The target was a reverse transcriptase-like protein, possibly a single domain of it, and the binder was a helical minibinder of 65 residues.

Target sequence: MKKSPVKIPKRSYAFVDGSFNPVTKIYGCGGFLIDQFGKRHVIQASGDNKEWAVMRNVAGEILGAKKVMELARKLQMKKLIIFYDYEGVANWPLGIWKAKKPVTKDYVQFACSIIACGVKLYFRHVKGHSGISGNEEADRLAKEAIGLLKK

Starting binder sequence: MTEEQAAELLRLYRRVEDKYDPDSETFWLAQILLMQYFAKKREGDSNSSRYRRARRFFTKLLEKQ

Computed backbone of the complex, before any changes:
Amino acid sequence: MKKSPVKIPKRSYAFVDGSFNPVTKIYGCGGFLIDQFGKRHVIQASGDNKEWAVMRNVAGEILGAKKVMELARKLQMKKLIIFYDYEGVANWPLGIWKAKKPVTKDYVQFACSIIACGVKLYFRHVKGHSGISGNEEADRLAKEAIGLLKK
Amino acid sequence: MTEEQAAELLRLYRRVEDKYDPDSETFWLAQILLMQYFAKKREGDSNSSRYRRARRFFTKLLEKQ
């Protein structure tokens, strides 16, 4: 069996990454979504909820995943392929990891609600810092969102 | 026993994931069967029919050229 490189589709996909500012305790996310028509949507957000912040970067990873899922629903996309680095982005919604914290339980319920609305969610792992431009852009946006990267 | 079933299903699922395109409809069904198995396992249900359904489907997909 030949080992295949990661294929990036032309449409209906997203890249997400998270970040955490240990001084301000603000978590953030960055990424982008390419919709079913090929239009690019930038995702950037932050939060300061204390229950989320204890998870540091993981909070940002989850926030980013939720943002692209929400956008996919709003755009009435039939499917979304989420390219991620942190295993929990996929493993919690798939049930492979038990969601024990309020943040992760919320994430699983949210992902299930998106699927119930008719969006097929697919997950594909990409290694961080592997040179894939989508992952690098998501990382940059996440750091900008919380002041860890200059304008 | 149940943990052995979960480990086996995950190994098979990862092989299916490596073989199929990220957005194929066939892979979508594999993903749904995995999620359904773990949902029942989390409820404390030892219902082996979910396990057998997923295992049979993943095995069939891995036998394809």

The site combined a hydrophobic patch around target Leu94, Ile96 and Ile115 with strands bearing Lys79, Ile81 and Lys120 to Arg124. The binder met it with its first two helices and their connecting loop. All structures and binding effects described here came from computation rather than experiment. Mutations refer to the binder, and each candidate was built on and compared with the incumbent, the best design up to that point.

With Asp23Asn/Glu25Gln/Leu34Phe, predicted affinity fell sharply. Binder Asp23 and Glu25 had formed salt bridges with target Lys79 and Lys120, and Leu34 had rested on target Ile96. Neutral amides cannot supply that charge pairing, but no reliable pose emerged to show which mutation mattered.

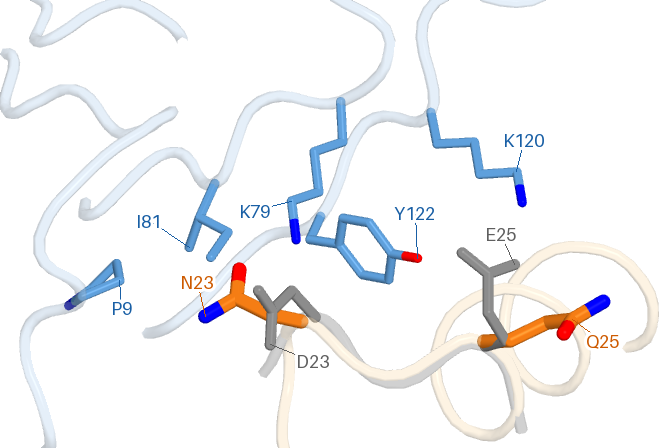
Asp23Asn/Glu25Gln overlaid on the earlier pose near target Lys79 and Lys120, with old side chains gray, new ones orange and target residues blue. In every panel, a dashed line is a polar contact in that particular model; some don't hold up in repeat predictions, and the text doesn't count them.

Ala7Glu left the ranking essentially unchanged. Neither side chain at this first-helix position made lasting contact with the target.

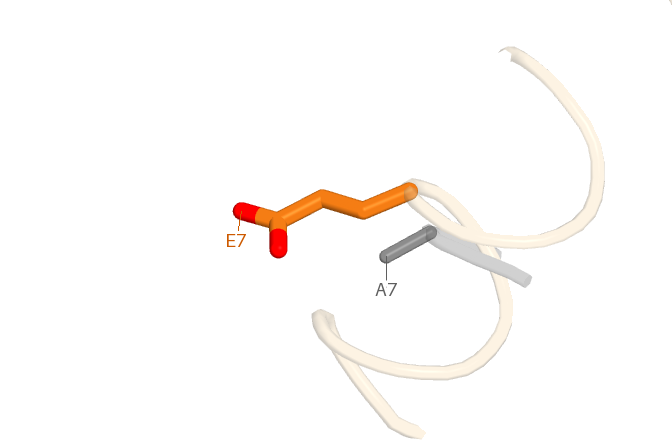
Ala7Glu, with no target residue close enough to draw.

The Phe27Val/Trp28Arg candidate was expected to be a much weaker binder. In the second helix, Phe27 had lain against target Tyr122 and Arg124, while Trp28 had covered Ile115, Lys120, Leu121 and Tyr122. Val27 lost steady contact and Arg28 reached only Tyr122. A positive side chain was probably a poor substitute for a ring on this partly hydrophobic, partly basic surface.

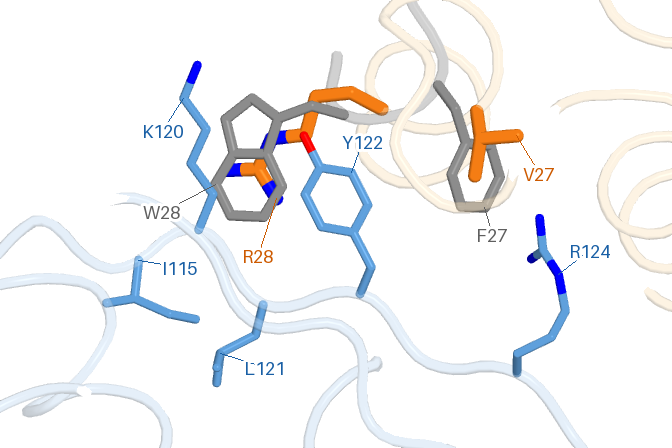
Phe27Val/Trp28Arg beside target Ile115, Lys120, Leu121, Tyr122 and Arg124.

Asp23Gln/Phe27Glu/Phe38Ile ranked far worse, and its placement was uncertain. It removed the charge paired with target Lys79, the ring against Tyr122 and Arg124, and the ring against Gly95 and Ile96. Any of these losses could have contributed.

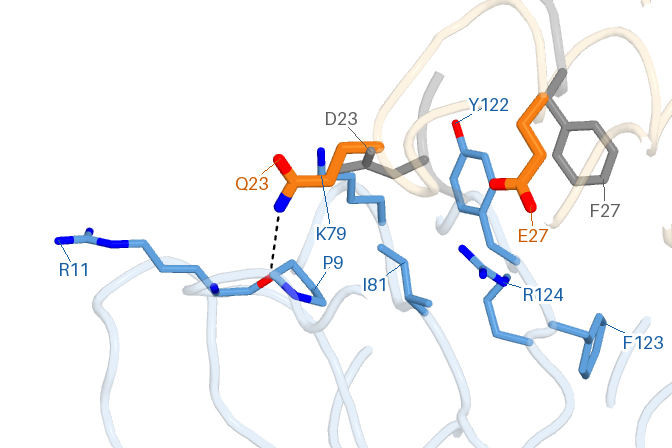
Asp23Gln/Phe27Glu near target Lys79, Ile81, Tyr122 and Arg124.

Asp23Trp/Phe38Ile was also greatly inferior by the score, again without a dependable pose. A bulky indole replaced the acid facing target Lys79, and a branched side chain replaced the flat ring on Gly95 and Ile96. Their effects could not be separated.

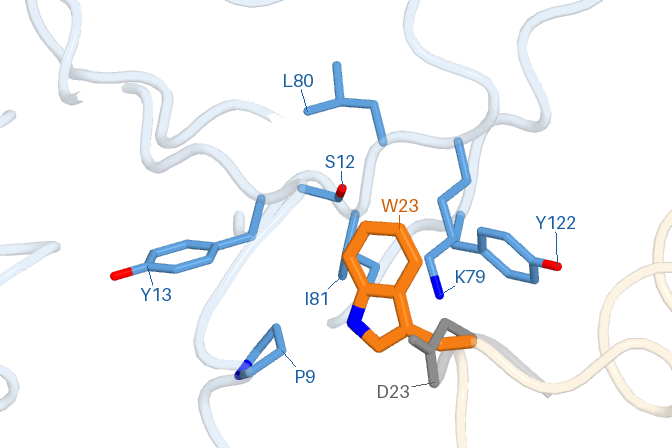
Asp23Trp overlaid on the earlier pose near target Lys79, Ile81 and Tyr122.

Predicted affinity held steady with Ser24Ala. This loop residue only grazed target Tyr122 in either form, so its hydroxyl appeared dispensable.

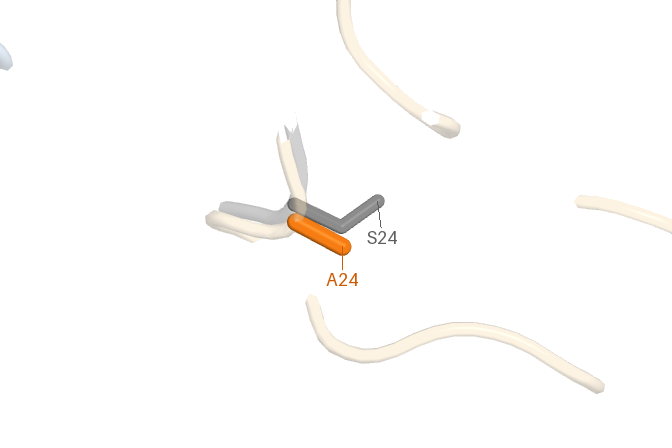
Ser24Ala, with no target residue within drawing range.

Leu10Val raised predicted affinity and became the incumbent. The shorter side chain still touched target Ile96, but the pose shifted, and binder Tyr13 and Arg14 now also packed there. Binder Asp23 traded its salt bridge with target Lys79 for a hydrogen bond to the Lys7 backbone. Hydrogen bonds from binder Arg14 to target Asn91 and from the binder Tyr20 backbone to target Arg124 disappeared. The smaller residue may have let the first helix settle more favorably around Ile96.

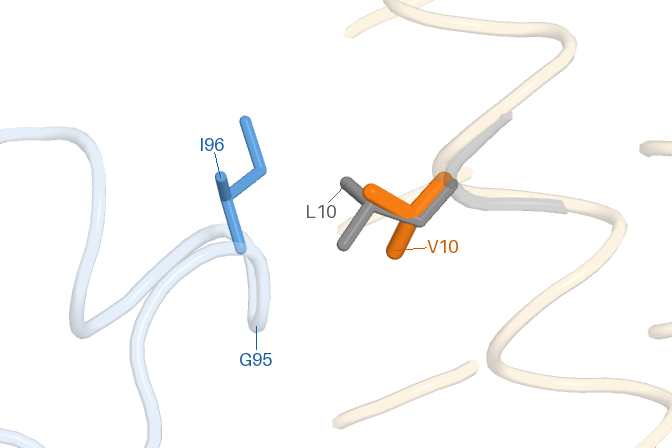
Leu10Val at target Gly95 and Ile96, with the old binder overlaid on the new pose.

The Lys19Asp/Gln31Glu/Leu34Val candidate ranked much worse and could not be placed reliably. Binder Lys19 had no lasting target contact, but Gln31 had hydrogen-bonded to the backbone of target Phe123, and Leu34 had covered Leu94 and Ile96. Glutamate lacks the amide's hydrogen-bond donor and is costly to bury, while valine has less reach, so either could have been responsible.

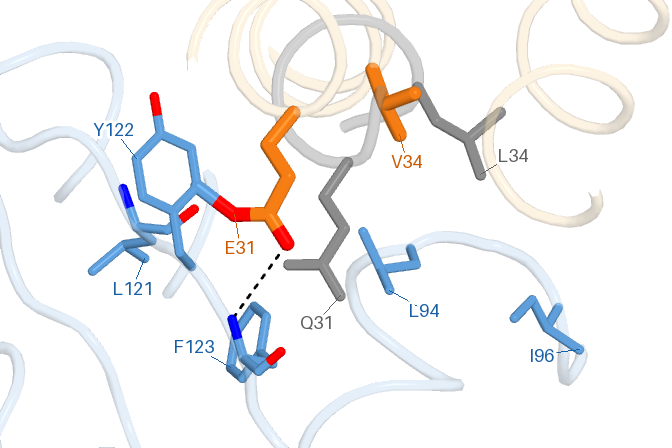
Gln31Glu/Leu34Val near target Leu94, Ile96 and Phe123.

Phe38Arg/Arg42Ala made no appreciable difference to the score, and the incumbent stayed. Where Phe38 had packed against target Leu94 and Gly95, Arg38 hydrogen-bonded to the backbone of Pro93 and Leu94. Meanwhile, Ala42 touched target Cys112 but gave up the bonds Arg42 had made to the Trp92 and Pro93 backbone. One arginine may simply have taken over from the other.

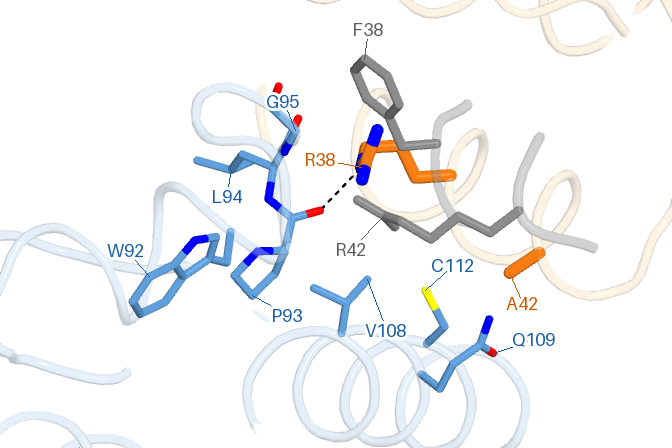
Phe38Arg/Arg42Ala around target Trp92, Pro93, Leu94 and Cys112.

Pro22Asp/Met35Leu was expected to be a weaker binder. Asp22 added a salt bridge to target Arg124, which the proline had packed against, and Leu35 kept methionine's contacts with Pro93, Leu94, Leu121 and Phe123. However, binder Arg14 left target Ile96 and binder Asp23 stopped packing on target Lys7. Losing proline's rigidity may have cost the loop more than the salt bridge returned.

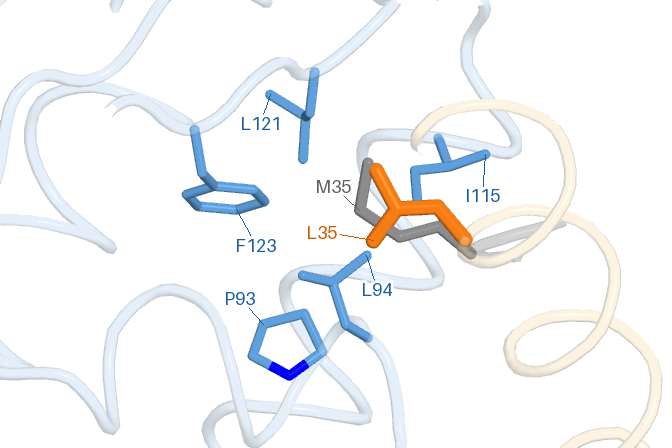
Met35Leu among target Pro93, Leu94, Ile115, Leu121 and Phe123.

Predicted affinity dropped steeply with Tyr13Lys. Tyrosine had packed on target Ile96; lysine touched Leu94 and Ile96, hydrogen-bonded to Tyr84 and paired with Glu87. The pose shifted, taking binder Val10 and Arg14 off Ile96 and breaking the bond from binder Asp23 to target Lys7. The new polar contacts apparently did not compensate for the disturbed arrangement.

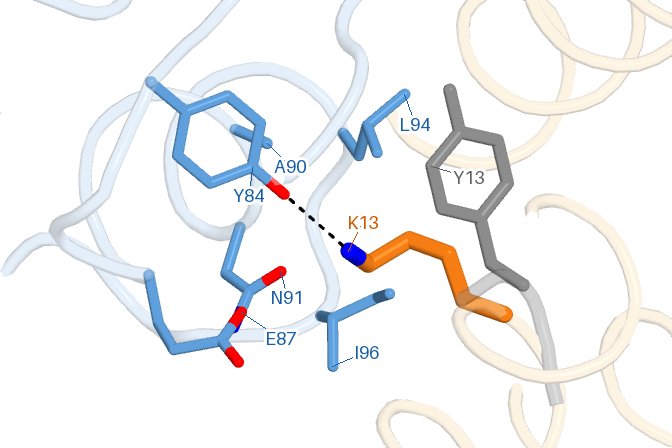
Tyr13Lys near target Tyr84, Glu87, Leu94 and Ile96, with the old binder overlaid on the new pose.

Met35Leu/Phe38Arg was superior by the score and was carried forward. Leu35 retained the hydrophobic contacts of methionine and added target Ile115. Arg38 again replaced ring packing with hydrogen bonds to the Pro93 and Leu94 backbone, this time with binder Arg42 still present. The backbone of binder Pro22 also gained a hydrogen bond to target Tyr122. Both mutations had appeared earlier with other partners and without benefit, so neither could be credited alone.

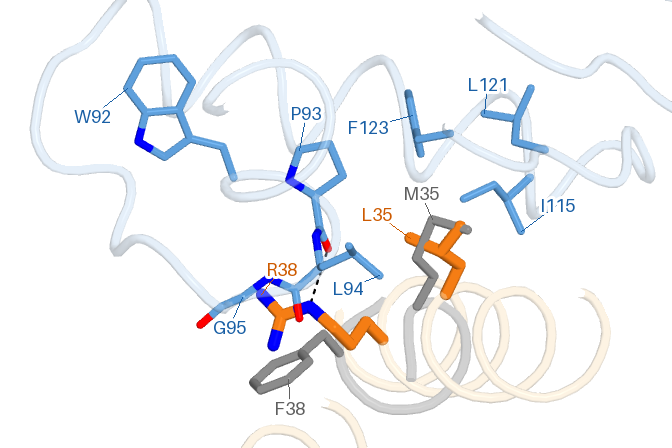
Met35Leu/Phe38Arg against target Pro93, Leu94, Ile115, Leu121 and Phe123.

Pro22Arg/Arg38Ala/Ala39Glu ranked far below the new incumbent. In a shifted pose, Arg22 paired with target Glu87 and lost proline's contacts with Tyr122 and Arg124. Ala38 still touched target Leu94 but could not hydrogen-bond as arginine had. Glu39 kept target Ile115 and lost Cys112, plausibly because a larger, charged residue suited this nonpolar spot poorly.

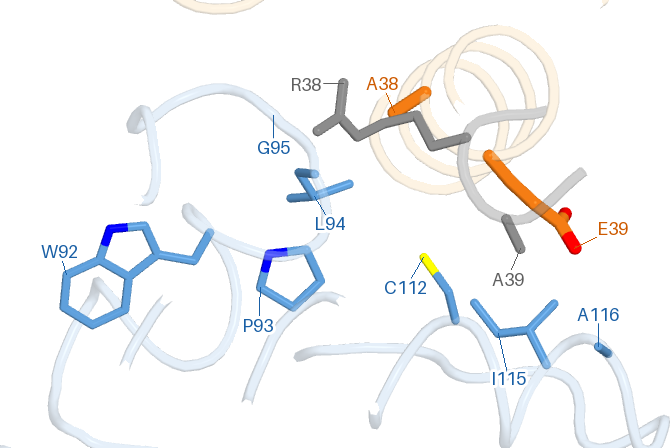
Arg38Ala/Ala39Glu near target Pro93, Leu94, Cys112 and Ile115.

For Asp23Tyr/Gln36Tyr, the expectation was a much weaker binder. Tyr23 packed on target Val6, Lys7 and Arg124, but forfeited aspartate's hydrogen bond to the Lys7 backbone and its salt bridge, which in the incumbent was with Arg124. Binder Pro22 and Phe27 also lost contacts with target Tyr122. Position 36 remained marginal, suggesting that the loop mutation mattered more.

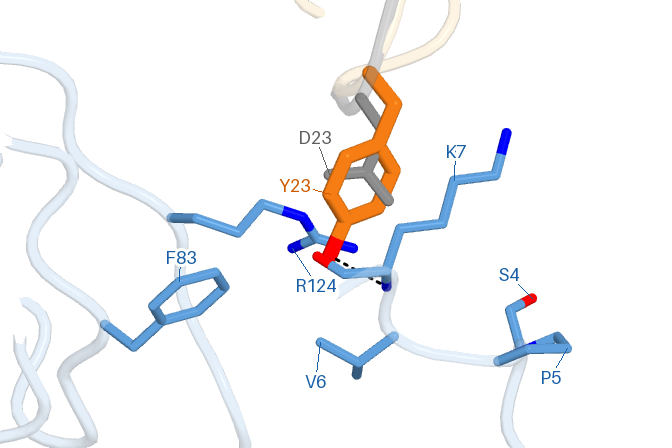
Asp23Tyr beside target Val6, Lys7 and Arg124.

Ile32Leu/Leu35Val/Ala39Gly caused a large fall in predicted affinity and gave no trustworthy pose. Binder Ile32 had been peripheral, whereas Leu35 had filled the hydrophobic center and Ala39 had met target Cys112 and Ile115. Trimming those two probably removed packing, and valine and glycine are also poorer helix formers.

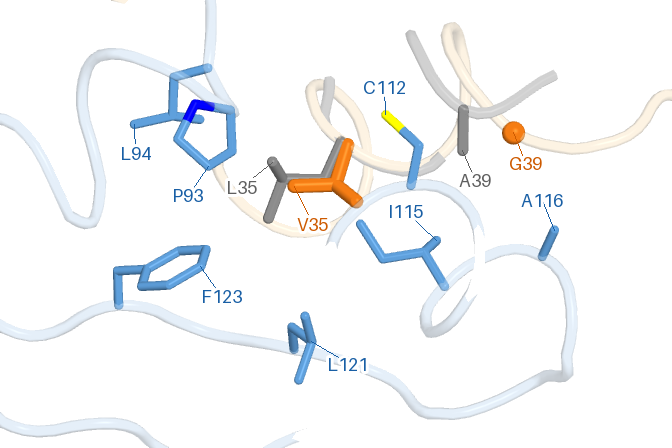
Leu35Val/Ala39Gly overlaid on the earlier pose near target Leu94, Cys112, Ile115 and Phe123.

Phe27Val/Trp28Tyr/Arg42Ala ranked better and became the incumbent. Val27 kept phenylalanine's contact with target Tyr122, and Tyr28 kept those tryptophan had made in this pose with Ile81 and Tyr122. Ala42 held target Cys112 but not Val108, and binder Tyr13 left target Ile96. These contacts did not explain the gain. Val27 had previously fared badly alongside Arg28, hinting that a ring at position 28 mattered, although the background also differed.

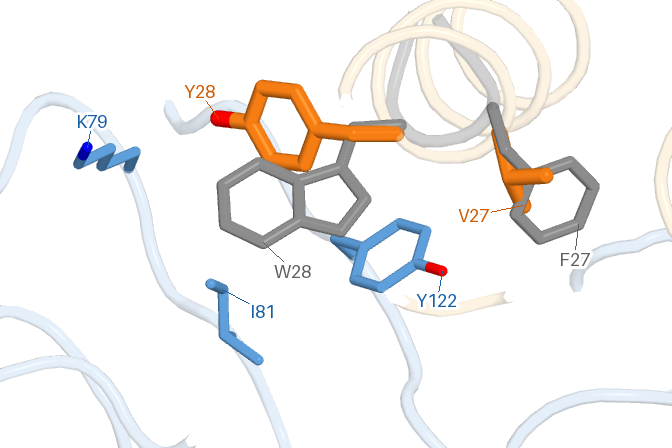
Phe27Val/Trp28Tyr near target Lys79, Ile81 and Tyr122.

Thr2Pro had little effect on predicted affinity and was not kept. This residue near the binder's amino terminus made no sustained target contact before or after.

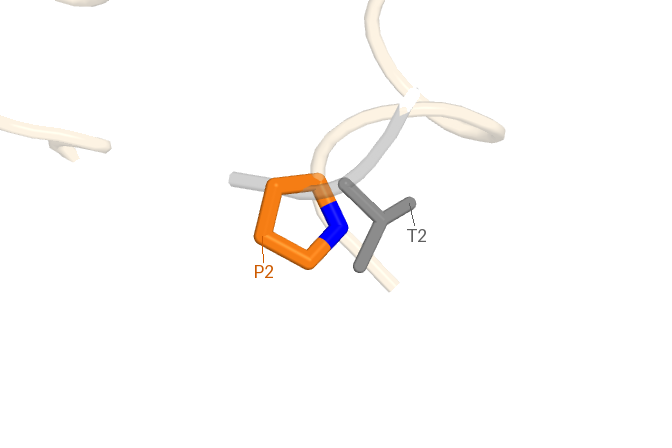
Thr2Pro, with no target residue near enough to show.

Lys41Leu/Thr59Leu ranked level with the incumbent and was not adopted. These positions in the second and third helices never engaged the target steadily, so the added hydrophobic surface had no partner there.

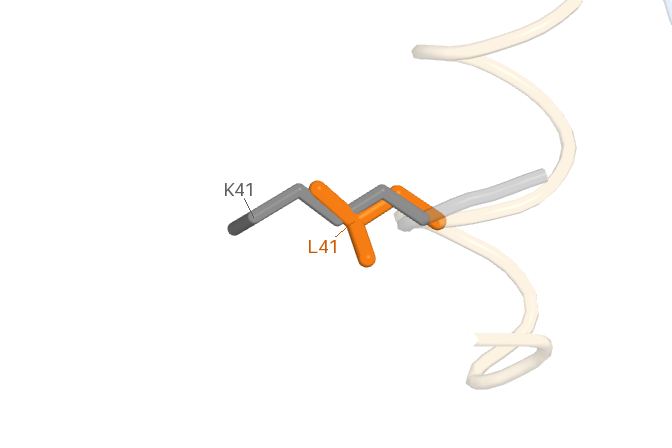
Lys41Leu, with no target residue in drawing range.

Asp23Trp on its own was inferior by the score. The indole packed on target Ser4, Val6, Phe83 and Arg124, but the hydrogen bond to Lys7 and the salt bridge with Arg124 were lost. Binder Pro22 also left Arg124, and Val27 left Tyr122. This isolated mutation suggested that a compact acid served the basic surroundings better than extra packing did.

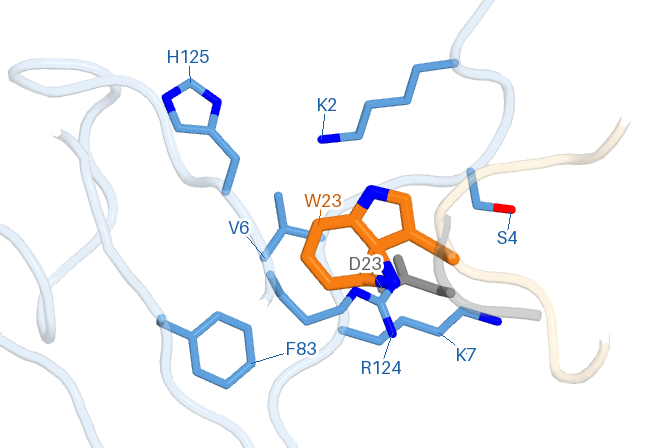
Asp23Trp among target Ser4, Val6, Lys7, Phe83 and Arg124.

The best design overall carried Leu10Val/Phe27Val/Trp28Tyr/Met35Leu/Phe38Arg/Arg42Ala. It ranked far better than the starting binder, and its interface was predicted with confidence.

Final binder sequence: MTEEQAAELVRLYRRVEDKYDPDSETVYLAQILLLQYRAKKAEGDSNSSRYRRARRFFTKLLEKQ

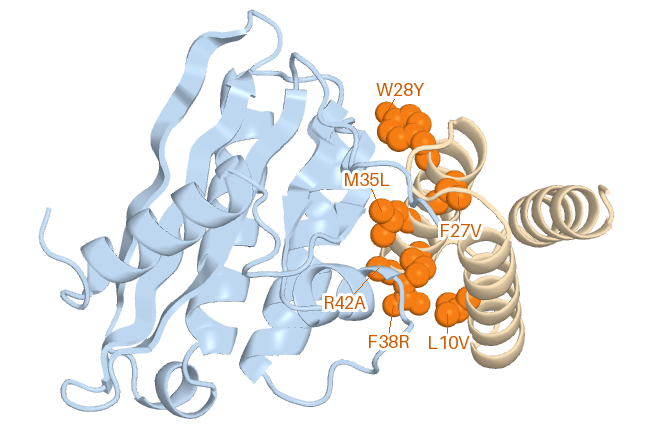
The final complex, with the target pale blue, the binder pale orange and side chains differing from the start as orange spheres.

The predictions favored a binder whose second helix filled the target's hydrophobic center, with Leu35 among target Pro93, Leu94, Ile115, Leu121 and Phe123, Leu34 on Leu94, and small Ala39 and Ala42 against Cys112. Flanking hydrogen-bond donors, binder Gln31 and Arg38, engaged the target backbone at Phe123 and at Pro93 and Leu94. On the strands, the preferred designs placed an aromatic residue at position 28 and a nonpolar one at 27 against target Tyr122. They also kept Pro22 and an acidic Asp23 in the loop, near target Arg124 and Lys7. In the first helix, single mutations supported valine over leucine at position 10, beside target Ile96, and tyrosine over lysine at 13.

The predictions argued against replacing Asp23 with a neutral or bulky residue. Less directly, because the mutations came in groups, they disfavored replacing Pro22, putting charge at positions 28, 31 or 39, and shrinking positions 34, 35 or 39. New salt bridges did not rescue candidates that disturbed existing packing, and mutations confined to positions away from the interface offered no predicted benefit.